Mutations in a minibinder against a DoxX-like protein

The target was a DoxX-like protein from Actinomycetes.

Target sequence: MMLRLAGLVIAGTGAAHFAAPELFNPITKAAFPENTREWTYGVGAVEVALGLAVTSKKTRLLGLAGTAGYAYWLTSRVRAGRAEG

Starting binder: SSEEEKEEEKAALRALIVILTIHFKFQMGVLQFMADQLKKEIEDDDDDSDEEREMKEDIVAAFEAALELEEEAFKSLIEALERLLN

All structures and binding outcomes here were computed from models of the interface, not measured.

The predicted affinity conferred by E41→Q/A65→V fell far below that of the starting design, the initial running best. The binder's E41, in helix 1, had grazed target L3, while A65, in helix 2, lay against target Y72. The variant could not be placed reliably on the target. Branched valine may have crowded the tyrosine, but the two mutations could not be judged separately.

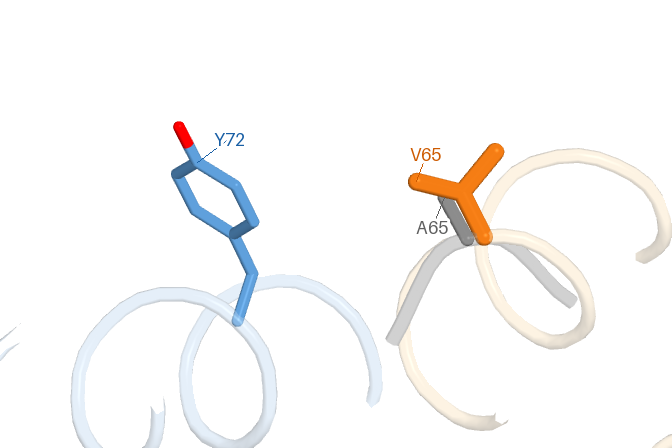
A65→V beside target Y72, with the old side chain gray, the new one orange and target residues blue. Each close-up shows one of several predicted models, with close polar atoms joined by dashes; the discussion ignores those that don't recur across predictions.

With L20→I/L31→F, modelled affinity diminished versus the running best. These helix 1 leucines had rested on target I27 and A71, respectively, and the new binding position was uncertain. Both replacements were hydrophobic, so shape or size probably mattered at one site or both.

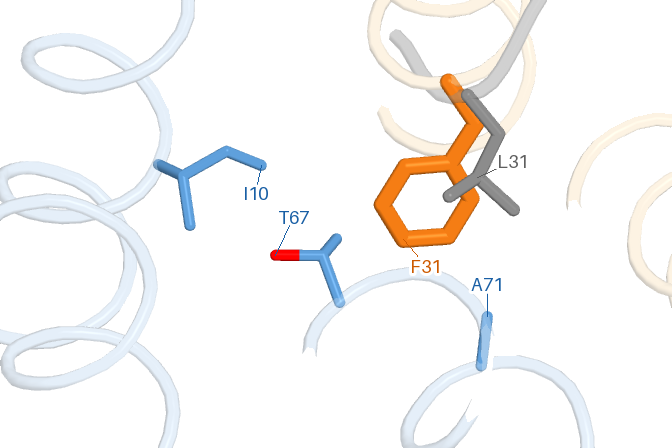
L31→F with target I10, T67 and A71.

V30→G/F33→N likely made a much poorer binder than the running best. In helix 1, V30 had covered target I10, and F33 had covered target M2 and A6. No dependable pose emerged. Both mutations removed nonpolar surface facing a nonpolar patch, and glycine can also destabilize a helix.

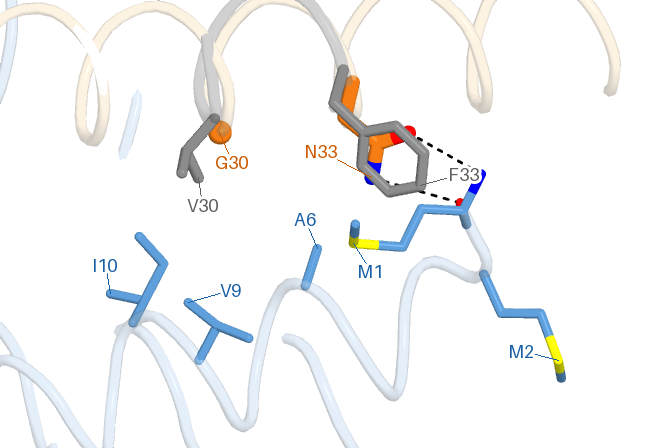
F33→N and V30→G with target M1, M2, A6, V9 and I10.

For S76→D, predicted binding to the target was higher. The helix 2 serine had only brushed target R82, and the aspartate lay at the fringe of both R79 and R82. No salt bridge appeared, but a negative charge near these arginines plausibly helped. D76 joined the running best.

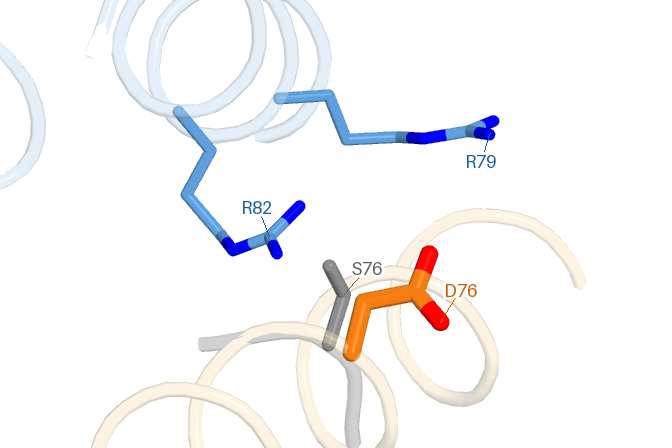
S76→D with target R79 and R82.

The L38→K/D76→E variant's affinity was estimated to be far lower than that of the running best. The binder's L38 had sat against target L64, and D76 near the arginines. With no trustworthy pose, the cause remained open, though putting a charge into a leucine contact seemed more disruptive than lengthening an acid.

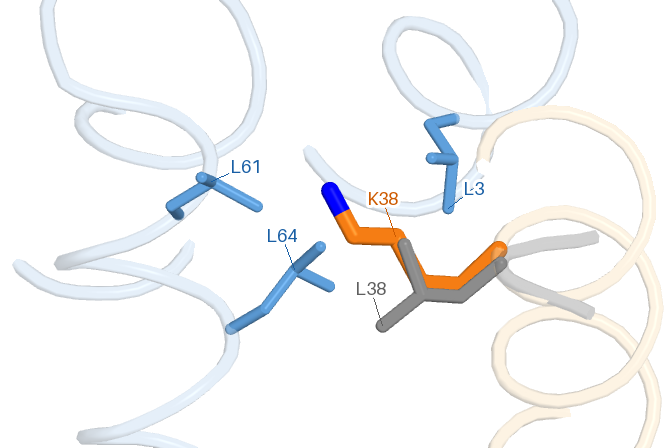
L38→K with target L3, L61 and L64, the variant laid onto the earlier design's pose.

E72→A was probably a neutral change. The helix 2 glutamate had formed a salt bridge with target R79, which alanine scarcely reached. Exposed salt bridges often contribute little because water competes for both charges, and that may have applied here. The running best kept E72.

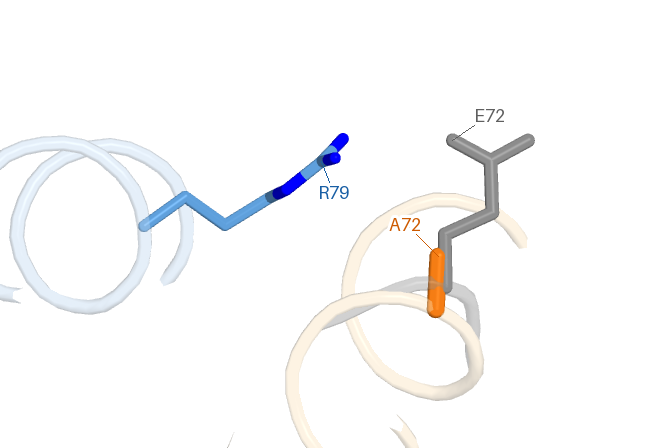
E72→A with target R79.

The computed affinity conferred by F33→T trailed that of the running best. Threonine lost the ring's contacts with target M2 and A6 and made no lasting ones of its own. The binder's M34 picked up target V54, apparently too little to compensate. This single mutation suggested that position 33 needed a large hydrophobic side chain.

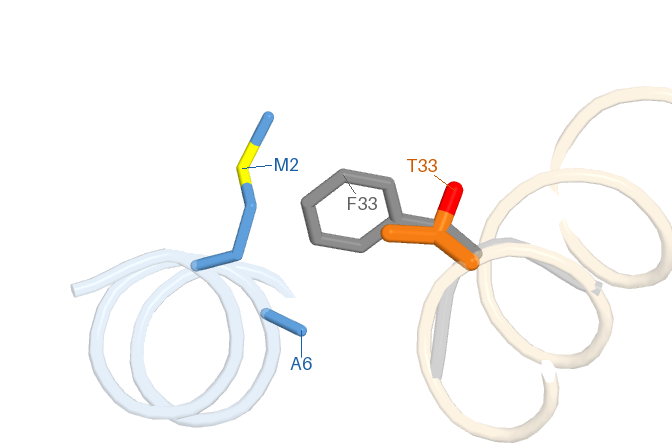
F33→T with target M2 and A6.

With Q37→Y/D76→Y, predicted affinity dropped sharply. The binder's Q37 had nestled against target M2 and L3, while D76 supplied charge near R79 and R82. The variant had no reliable pose. Either ring might have been too bulky, and the favorable acid was gone as well.

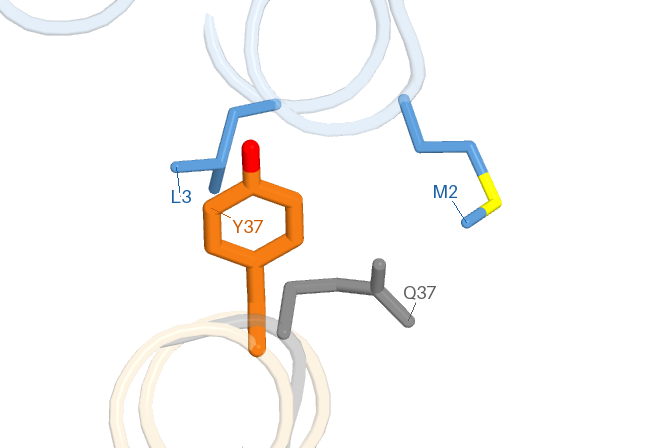
Q37→Y with target M2 and L3.

F26→P likely gave a poorer binder than the running best. The helix 1 phenylalanine had lightly touched target V9 and T13, whereas proline held no steady contact. New contacts from binder H23 to target F24 and from binder M34 to target V54 did not make up the difference. Proline lacks the backbone NH that a helix uses for hydrogen bonding, so distortion may have mattered as much as losing the ring.

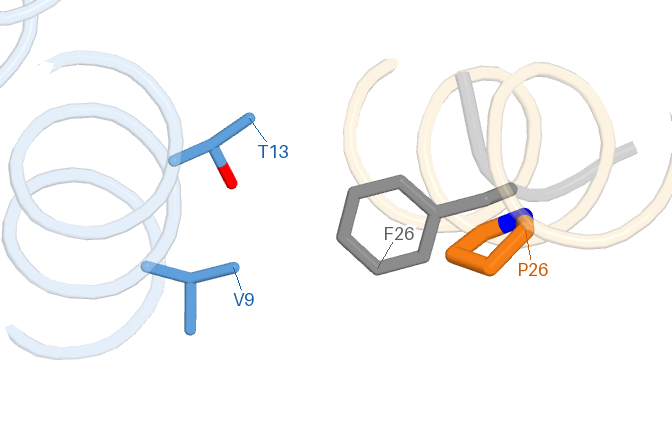
F26→P with target V9 and T13.

For H23→N/A65→L, modelled binding was much lower. The binder's H23 had leaned on target I27, and A65 on target Y72; the variant's placement was unresolved. Both pairs that enlarged position 65 had now fared badly, hinting at limited room, although neither isolated that mutation.

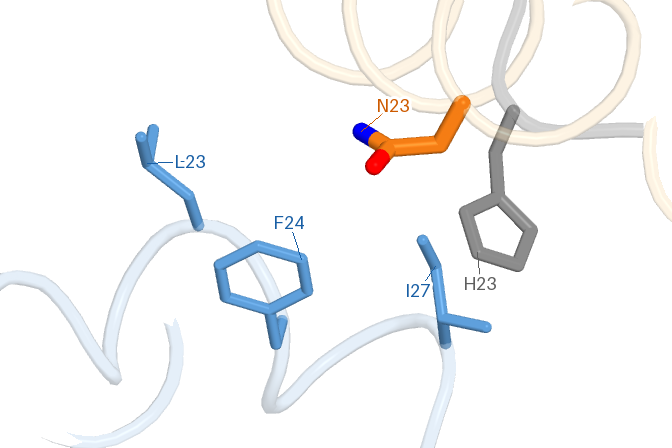
H23→N with target L23, F24 and I27.

The L20→R/F63→I variant's affinity was estimated to be far below that of the running best. The binder's L20 had met target I27, and F63, in helix 2, had spread across target L64, T67 and A68. No convincing pose was found. Arginine brought charge to a hydrophobic contact and isoleucine offered less surface than the ring, so either could have been responsible.

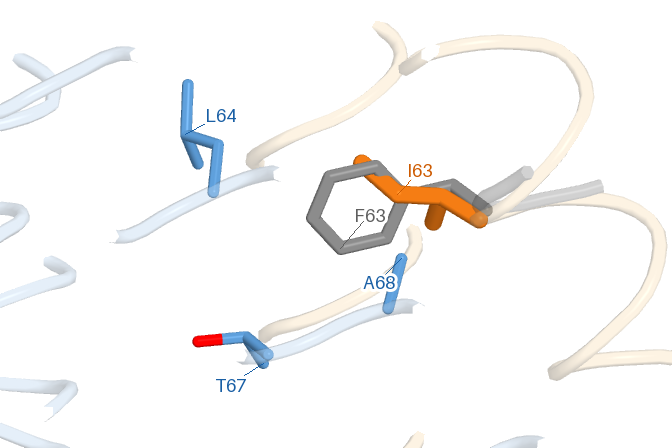
F63→I with target L64, T67 and A68.

E70→W/A73→L probably made a much worse binder. In helix 2, E70 had lain against target T75 and A73 against target R79. The variant could not be positioned with confidence. Enlarging two side chains a helical turn apart may have held the helices too far from each other.

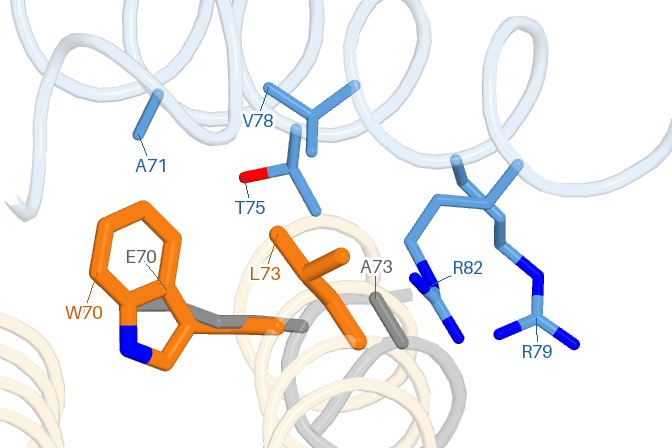
A73→L and E70→W with target A71, T75, V78, R79 and R82.

The predicted affinity conferred by A66→V/L77→I fell short of the running best's. In helix 2, V66 kept alanine's contacts with target A71 and Y72, and I77 settled onto target V78, which leucine had only skimmed along with R82. However, binder I59 lost target L61, and binder A65 lost target Y72. The new side chains may have shifted the helix at the expense of packing elsewhere.

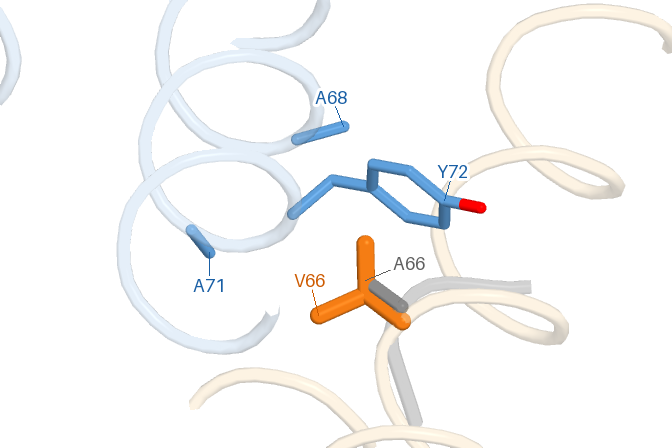
A66→V with target A68, A71 and Y72.

With I19→L/E52→I, computed affinity improved over the running best. In helix 1, L19 retained the contact with target I27 and added P26. In helix 2, I52 just reached target L61, where glutamate had made no stable contact. Either could have helped by extending the hydrophobic interface, and both were carried forward.

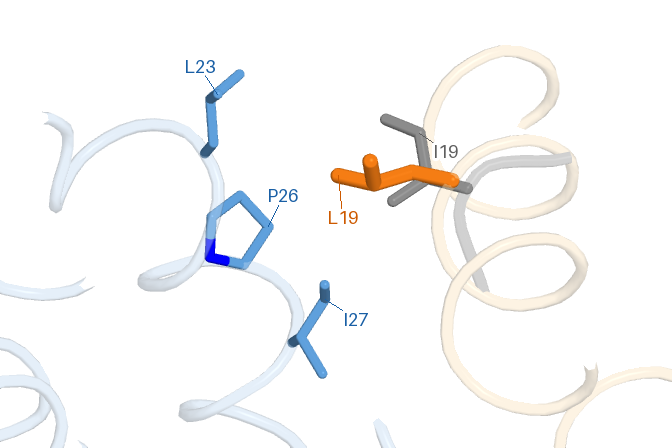
I19→L with target L23, P26 and I27.

A80→D was likely on par with the running best. The helix 2 alanine had barely reached target R82. Aspartate formed a salt bridge with it, and the binder's D76 also gained packing and a salt bridge there. The cost of stripping water from the charges may have offset these gains. A80 stayed.

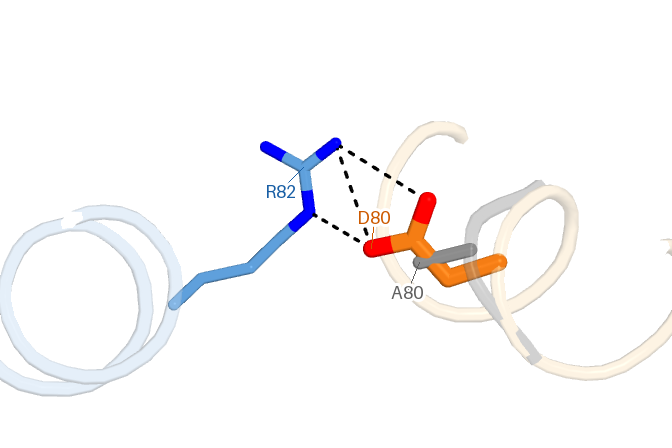
A80→D with target R82.

For E68→A/L84→K, predicted binding was higher. Neither helix 2 position touched the target consistently before or after, so contacts did not explain the gain. An indirect effect on helix stability or overall charge was possible. Both mutations entered the running best.

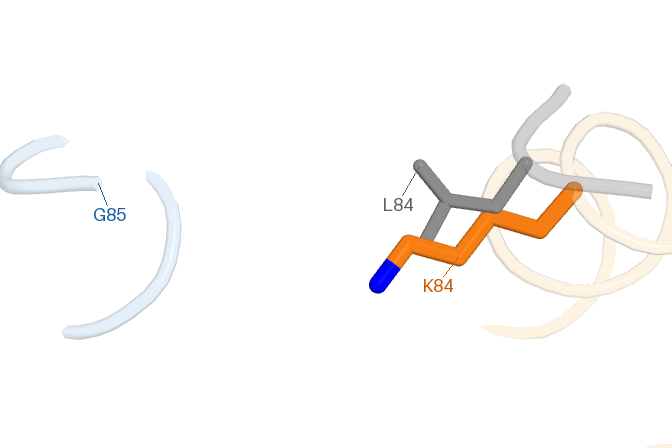
L84→K with target G85.

The A80→S variant's affinity was estimated to be close to that of the running best. Like alanine, serine only grazed target R82. Together with the aspartate result, this suggested a tolerant position at the binder's edge, and alanine was retained.

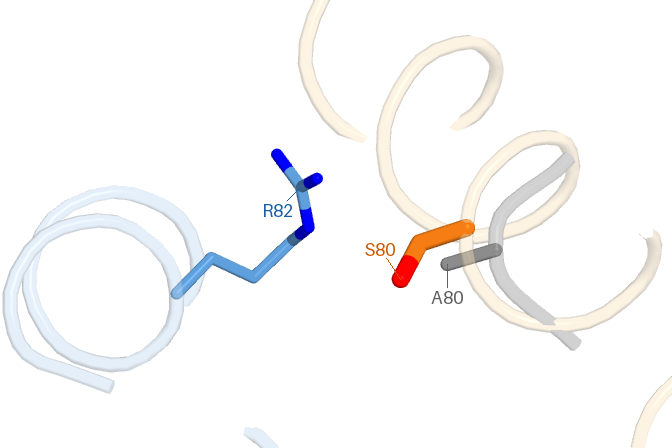
A80→S with target R82.

A73→V probably made a better binder. Alanine had contacted only target R79, while valine also engaged T75 and V78. Nearby, binder E70 gained a hydrogen bond to target T75, D76 a salt bridge with target R82, and L77 packing against that arginine, though binder A66 lost target A71. A compact, branched side chain seemed to fill this space well, whereas the longer leucine had belonged to an unfavorable pair. V73 was carried forward.

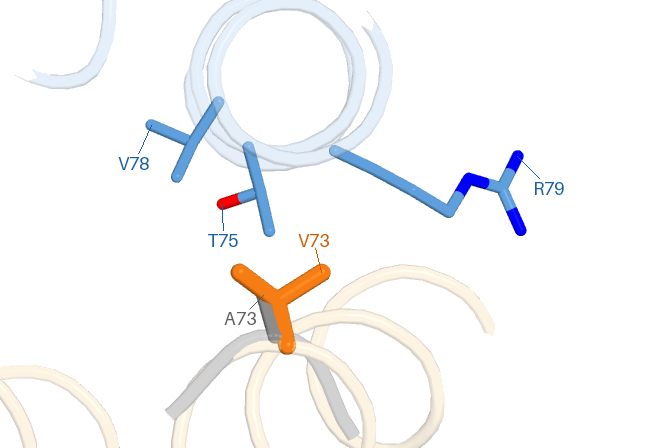
A73→V with target T75, V78 and R79.

The modelled affinity conferred by V73→Q/A80→E trailed that of the running best. Binder Q73 kept target T75 and R79 and hydrogen-bonded to R82, but lost V78. Binder E80 formed a salt bridge with R82, and A66 regained target A71. Meanwhile, the E70 hydrogen bond, the D76 salt bridge and binder L69's contact with target R79 disappeared. Given the tolerance at position 80, losing valine was the likelier cause, though it was not tested alone.

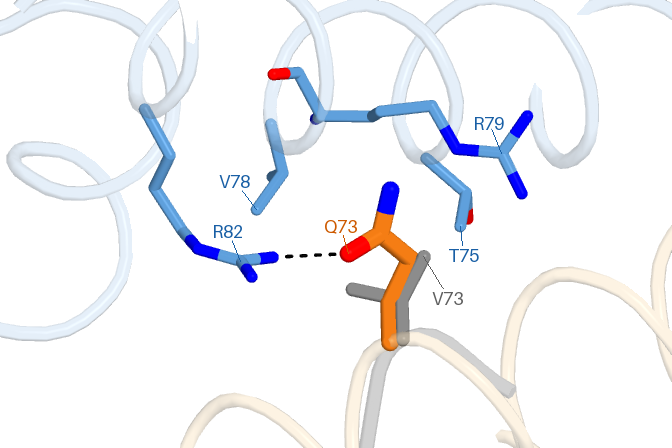
V73→Q with target T75, V78, R79 and R82.

The best design overall carried I19→L/E52→I/E68→A/A73→V/D76 in place of serine, plus L84→K. It was predicted to bind far better than the starting design, with a confidently modelled interface.

Final binder: SSEEEKEEEKAALRALIVLLTIHFKFQMGVLQFMADQLKKEIEDDDDDSDEIREMKEDIVAAFEAALALEEEVFKDLIEALERKLN

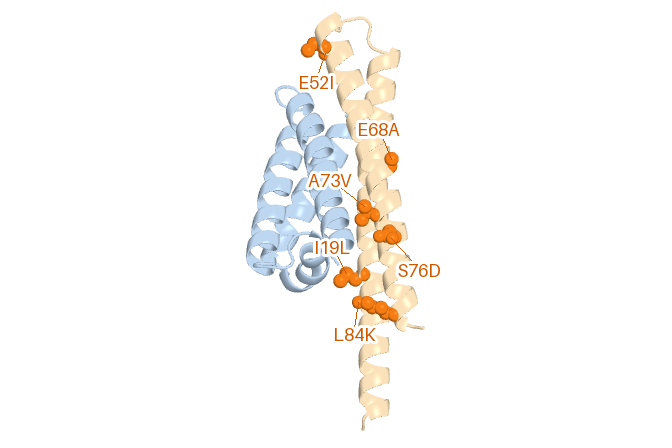
The whole final complex, with the target pale blue, the binder pale orange and side chains that differ from the start as orange spheres.

The predictions favored a largely hydrophobic face across two binder helices. In helix 1, L19, L20 and H23 gathered around target I27, while F26, V30, L31, F33, M34, Q37 and L38 covered the surface formed by target M2, L3, A6, V9, I10, L64 and A71. The clearest evidence supported keeping the large nonpolar side chains at 26 and 33. In helix 2, I59 and F63 covered the region around target L64, small alanines at 65 and 66 faced target Y72, and L69 reached from Y72 to R79. Near the target's arginines, the predictions favored valine at binder position 73 and aspartate at 76, with E70 hydrogen-bonding to target T75.

They argued against proline at binder position 26 and a small polar residue at 33. On the less certain evidence of paired mutations, they also discouraged charges at 20 and 38, extra bulk at 37, 65, 66 and 70, and side chains longer than valine at 73. Salt bridges alone were a poor guide, since removing one at 72 or adding one at 80 left predicted affinity about the same.